# Reading a minibinder's interface with Immunity protein 22

The starting design is a 93-residue minibinder that lays its second helix across an acidic surface of Immunity protein 22, from Chitinophagaceae.

Target sequence (possibly one domain of the protein): MENSVALWVGNFSDESALRSYVDLQYDDEGEATSPFAQDAGLEWYDEDLVEVMMIDPEDPLRRIGEATHAGSFVSRLQPLAAALTGRNACILLYDLEDEVDMRPGASVSFIGTFSYIKKEDSL

Starting design: NEVREFLLEVIAELPFMSYYQAKHELLKAYYRFPARYKGVYSEKEFEELEALVKAPFAEKPENLKELRRVQRRAKKVLEYMVKLADEAEKALQ

Modelled complex:
């Protein structure tokens, strides 16, 4: 599959806290880090391909269904609704090539990786 | 010097990289510049360089021909960065 999206869910106080969790900081050697990268065992990810949003813990798929490419993958989240319930935040990461390796005690739960089809620009 | 050597390594490996890998390596190369050369180049010049580094990656390639175009454009940026590193090192001596 040439297009993939990885999904995590968690609980954050607001969108600013969620954004701070995922934003990368680069050091003098060009190595990137964030609390999210540490939790997920990721060396790097393309910040242009990260989507974060606050979601409704009682109806998470309604908000996730508004994500950029959700039309092609949200239906596959229906069987996972129980795993999404009670979470007020999600992270979508498109076209990740590295393996996810969640650390114990991570602030988010990894739901899985799904195929997606890009929306055409401004149909 | 270390910056120059890193840049040359990325140039050599670029034909074997995916879009994802190439973008990662060019950004890694970029962030080494302000760390080493802030006394040589202005903040505006670093911002302009960041834009150049990102430009080859504006659209994800759909096929091998488009990937080769990304790689070719990325190589030109890296070669320019080698020139900037050489000039900066000379200025620091």

Binder Y20, K23, H24 and L27 gather around target W44. Farther along the helix, binder K28, Y31, R32 and A35 meet the target's stretch from Y26 to E31, while binder loop residues S18 and K60 reach target E97 and D95.

Every structure and outcome here is a computer model's assessment, and none comes from an experiment. Each mutant carries swaps in the binder and is compared with the incumbent, the best design so far.

## The margins and the loops

Binder E25, in helix 2, and K65, in helix 4, have no steady hold on the target. What do E25->M and K65->E do together?

Prediction: A gain, and the mutant becomes the incumbent. Neither new residue engages the target, so the contacts offer no explanation, and neither swap can take the credit alone.

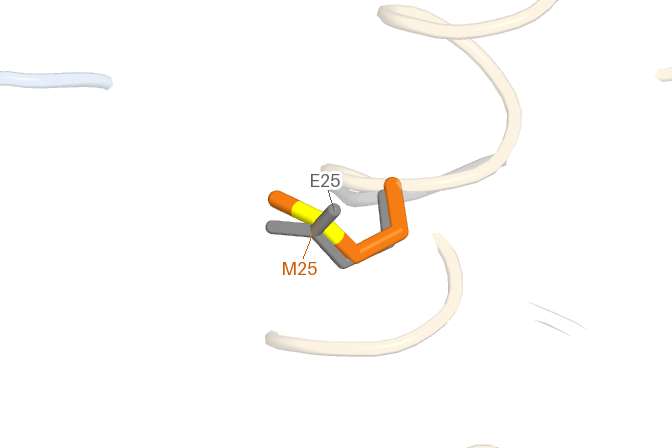
E25->M, with no target residue near enough to draw; close-ups show old side chains in gray, new ones in orange and target residues in blue. Each close-up shows one of several predicted models, with close polar atoms joined by dashes; the text goes by what most predictions agree on, which may be fewer bonds.

Binder S18 hydrogen-bonds to target E97. How does S18->D fare?

Prediction: This is a loss. Aspartate puts negative charge beside E97, binder Y20 lets go of target D98, and binder K60 stops packing against target D95. Replacing a hydrogen-bond donor with a repelling charge probably unsettles the neighborhood.

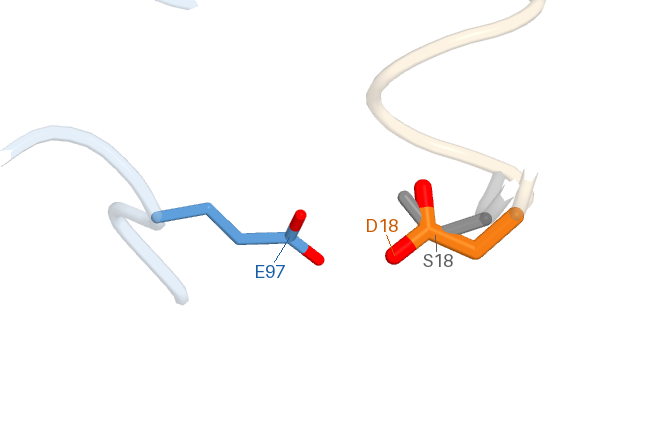
S18->D beside target E97.

Binder K60 packs against target D95 and forms a salt bridge with it. What follows from K60->R?

Prediction: Little changes, and lysine stays. Arginine keeps the bridge, touches target L49 and hydrogen-bonds to target Y116, but it also nears the positive target K118, which may cancel the benefit.

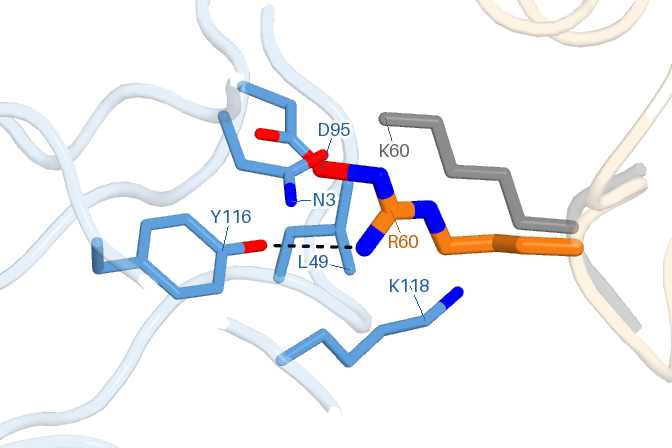
K60->R with target N3, L49, D95, Y116 and K118.

## Along helix 2 and the loop before it

Binder P34 sits in helix 2 without lasting target contact. Does P34->K matter?

Prediction: It brings a gain and is carried forward. Lysine finds no partner either, and binder R32 loses its hydrogen bond to the backbone of target E29. Proline disrupts helical hydrogen bonding, so the benefit may come from a steadier helix.

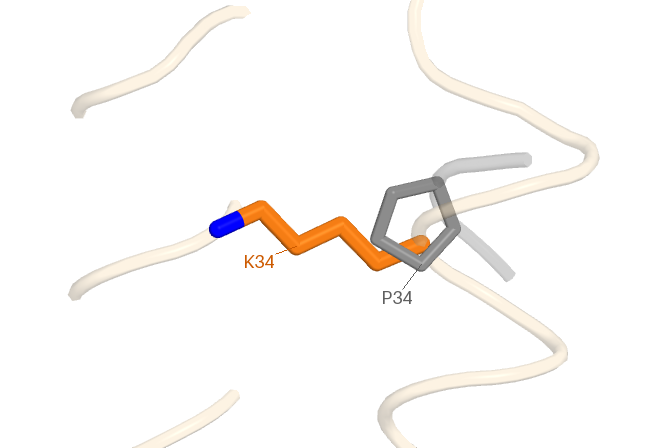
P34->K, with no target residue close enough to draw.

Binder S18 bonds to target E97, and binder Y31 rests on target Y26. What happens with S18->P and Y31->S?

Prediction: The pair suffers a large loss. S31 still touches Y26, but proline cannot donate the bond to E97. Binder Y20 loses its packing on target L96 and its bond to target D98, and binder H24 leaves target E43. Either swap could be responsible.

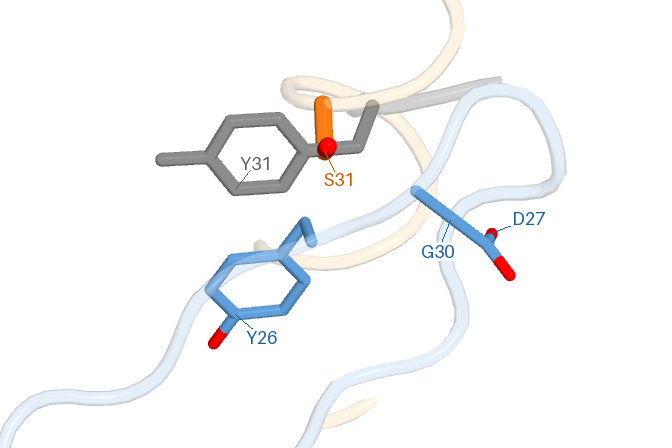
Y31->S with target Y26, D27 and G30.

With binder Y31 lying against target Y26, what does Y31->H do alone?

Prediction: The result is level, so tyrosine remains. Histidine packs on Y26 too, suggesting that a smaller ring can do this job.

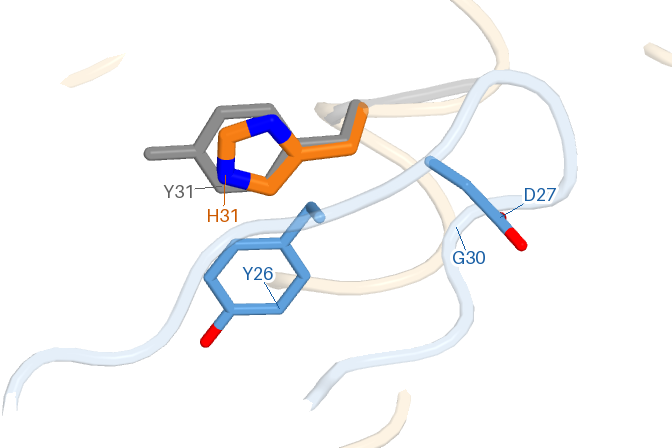
Y31->H with target Y26, D27 and G30.

## Around target W44

Binder Y20 packs against target W44, L96, E97 and D98, hydrogen-bonding to D98 and the W44 backbone. Binder K23 lies on target W44 and D46 and makes salt bridges to D46 and D48. How do Y20->E and K23->F fare together?

Prediction: A large loss, and the model cannot place the binder with confidence, so no new contacts can be read. Removing a positive charge and adding a negative one plausibly suits this acidic patch poorly, though the swaps' shares are unknown.

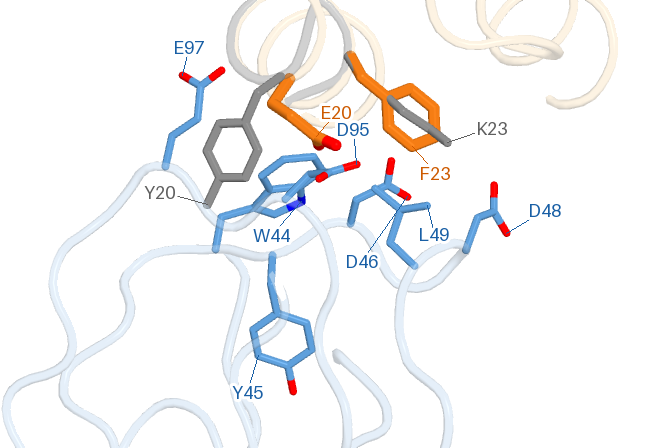
Y20->E and K23->F laid onto the earlier design's pose, with target W44, D46, D48 and E97 among the residues drawn.

Binder K23 combines packing on target W44 and D46 with charge pairing to D46 and D48. What about K23->M?

Prediction: Here the loss is large. Methionine preserves the packing but forfeits the salt bridges, and binder Y20's bond to target D98 goes too. The charged tip of lysine appears essential.

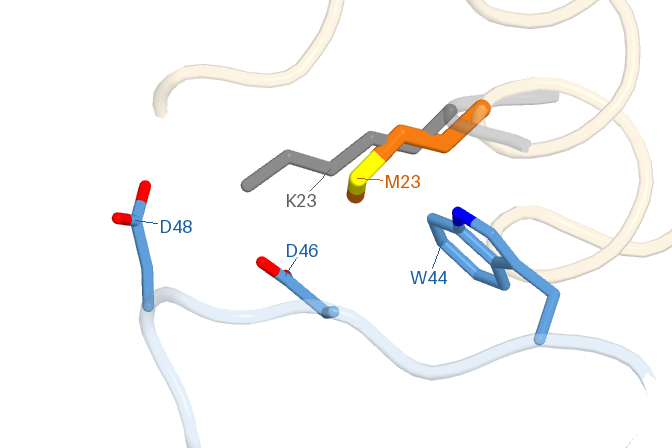
K23->M with target W44, D46 and D48.

Binder H24 nestles against target E43 and W44. What comes of H24->Y?

Prediction: The mutant takes a loss. Tyrosine touches the same residues, but binder Y20 no longer bonds to target D98. The broader, rigid ring may nudge the helix out of position.

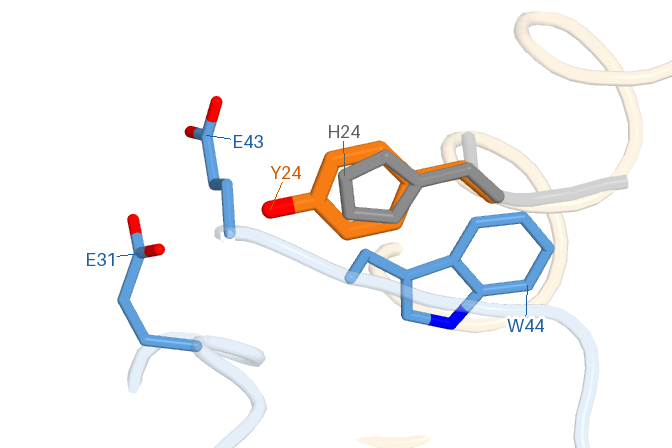
H24->Y with target E31, E43 and W44.

## Across the acidic face

Binder A35 touches target D28. What is the effect of A35->K?

Prediction: A large loss results. Lysine does form a salt bridge with D28, while binder R32 trades its bridge to target E29 for a backbone hydrogen bond. That exchange hardly explains so big a drop, but it shows that a new charge pair guarantees nothing.

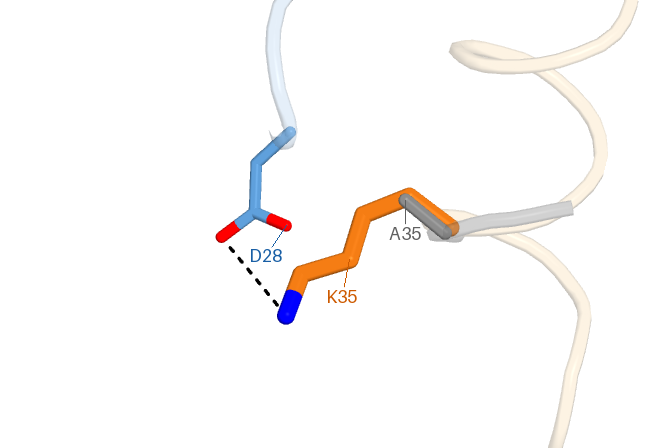
A35->K beside target D28.

Binder Y20 spans target W44 and the L96 to D98 loop, and binder Y31 leans on target Y26. How do Y20->E and Y31->F turn out?

Prediction: Together they give a loss. F31 keeps its contact with Y26. E20 touches W44 and E97 and bonds to the E97 backbone, but gives up tyrosine's hydrogen bonds and brings negative charge near E97 and D98. That makes it the likelier cause, although it is not tested alone.

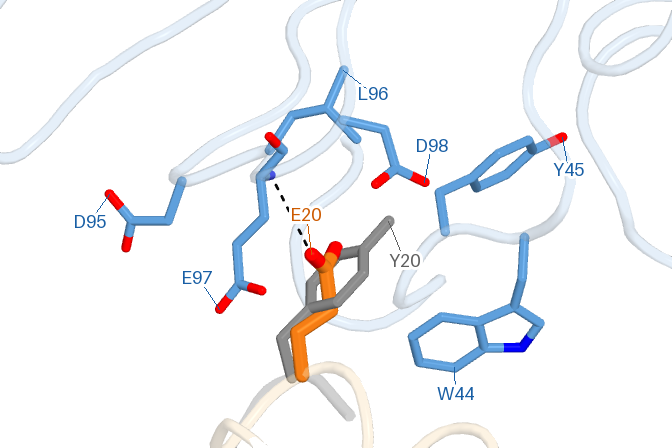
Y20->E with target W44, Y45, D95, L96, E97 and D98.

Binder S18 donates a hydrogen bond to target E97. Where does S18->R lead?

Prediction: It leads to a large loss, with the binder in a different pose. Arginine pairs with target D46 and packs on target D48 and L49 instead. Taken with the aspartate and proline mutants, this suggests the position needs a small, neutral donor.

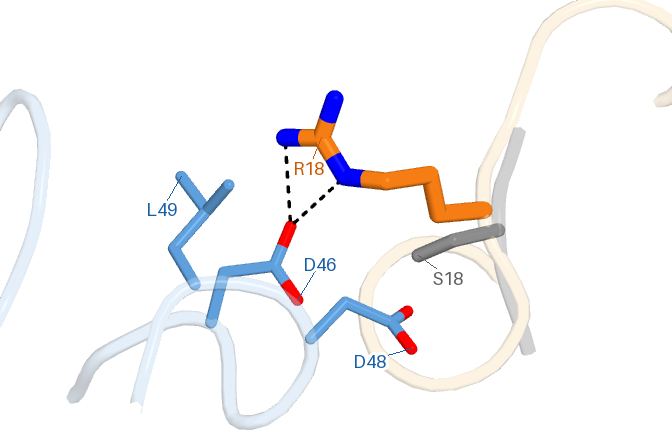
S18->R with target D46, D48 and L49, the old binder laid onto the new pose.

Binder Y19, in helix 2, only grazes target D46. What does Y19->K do?

Prediction: This mutant scores a gain and takes over as incumbent. K19 has no steady partner, but binder K60 adds a hydrogen bond to target N3, and binder E62 forms a salt bridge with target K118. The effect seems indirect, perhaps a small adjustment in how the binder sits.

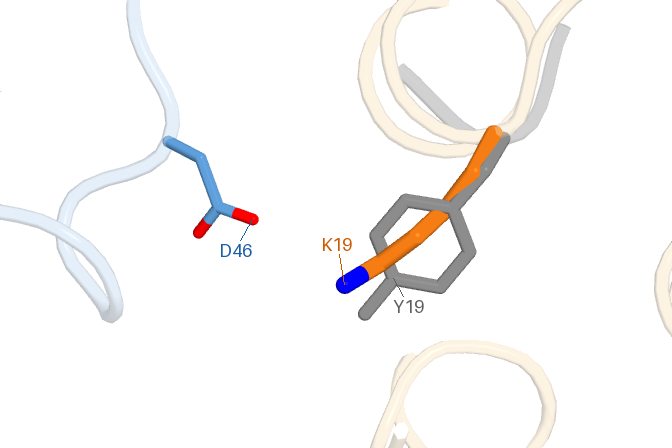
Y19->K near target D46.

## Toward the target's Y26 to E31 stretch

Binder A35 offers just a methyl group to target D28. How does A35->Y compare?

Prediction: It is a draw, and alanine stays. Tyrosine packs on target D27 and D28 and bonds to the backbone of target Y26, which binder L27 now touches as well. There is evidently room here, so size alone is unlikely to explain the lysine result.

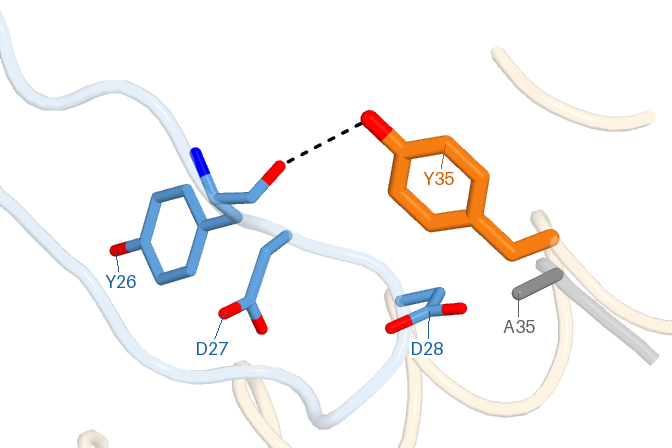
A35->Y with target Y26, D27 and D28.

Binder H24 meets target E43 and W44, while binder L26 has no regular target contact. What do H24->R and L26->A yield?

Prediction: There is no real change, and neither swap is kept. Arginine packs on W44 and forms a salt bridge with E43, A26 stays clear of the target, and binder K54 pairs with target D48. A flexible, positive side chain may fit position 24 more easily than tyrosine, though the second swap clouds the comparison.

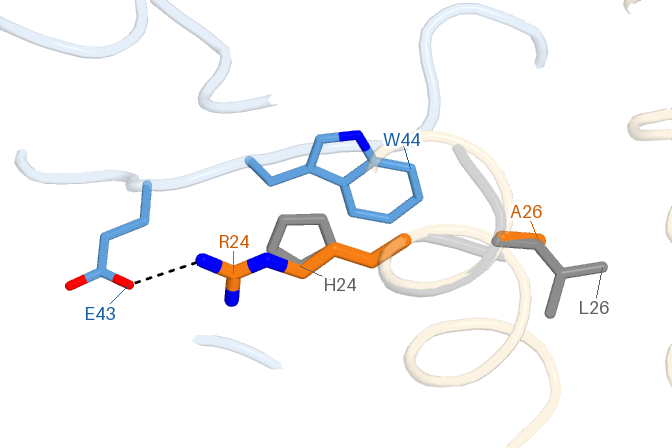
H24->R and L26->A, with target E43 and W44.

Binder K28 packs on target G30 and makes salt bridges to target E31 and E43. What happens with K28->S?

Prediction: The mutant ties, so the incumbent stands. Serine still touches G30 and hydrogen-bonds to its backbone, and binder L27 reaches target Y26. Either these contacts compensate or the lost bridges contribute little.

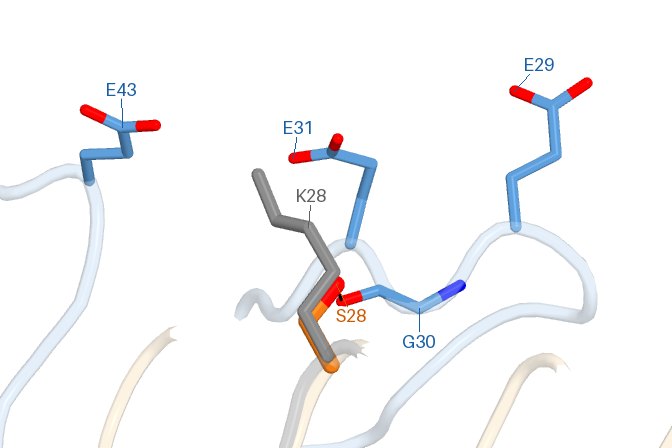
K28->S with target E29, G30, E31 and E43.

Binder R32 lies against target E29 and forms a salt bridge with it. What about R32->Q?

Prediction: The outcome is much the same, and arginine is retained. Glutamine packs on E29 and bonds to its backbone, so a neutral polar residue seems sufficient.

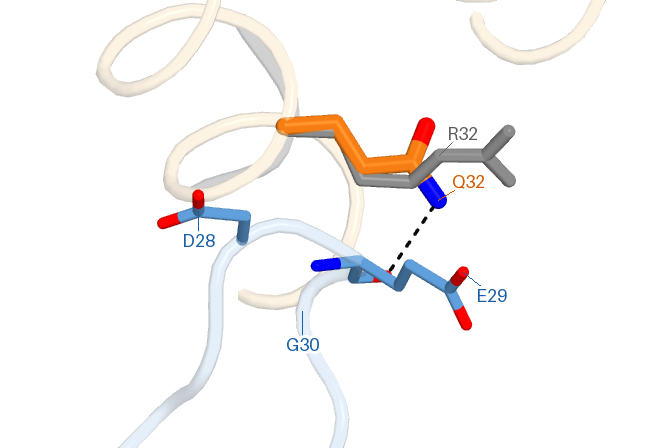
R32->Q with target D28, E29 and G30.

## What the target asks of a binder

The best design overall carries E25->M, K65->E, P34->K and Y19->K. It shows a large predicted gain over the start, with a confidently modelled interface.

Final design: NEVREFLLEVIAELPFMSKYQAKHMLLKAYYRFKARYKGVYSEKEFEELEALVKAPFAEKPENLEELRRVQRRAKKVLEYMVKLADEAEKALQ

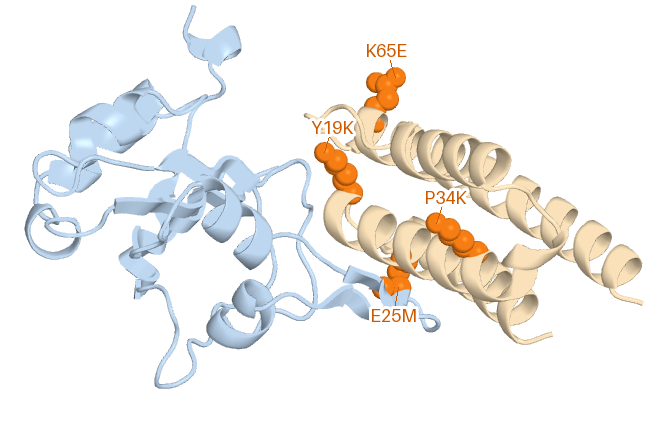
The final complex, with the target in pale blue, the binder in pale orange and side chains that differ from the start as orange spheres.

None of the retained swaps makes steady contact with the target. The original core persists, while binder K60 now also bonds to target N3 and the E2 backbone, binder E62 pairs with target K118, and binder L67 rests on target M1.

The predictions favor keeping binder positions 18, 20 and 23 as they are: a small hydrogen-bond donor facing target E97, a tyrosine reaching from target W44 to D98, and a positive side chain beside target D46 and D48. Tyrosine 20 is never swapped alone, but its bond to D98 vanishes in several losing mutants.

Elsewhere the predictions allow more choice. Histidine, or possibly arginine, suits binder position 24, tyrosine or histidine suits 31, and lysine or arginine suits 60. Positions 28 and 32 accept neutral polar residues, and 35 takes alanine or tyrosine. Off the contact surface, lysine is favored at 19 and in place of the helix's proline at 34.

The predictions disfavor negative charge near target E97 and D98, an uncharged residue at binder position 23, and tyrosine at 24. They also warn against adding positive charge simply because the target is acidic: arginine at 18 and lysine at 35 each find a salt bridge, yet each brings a large predicted loss.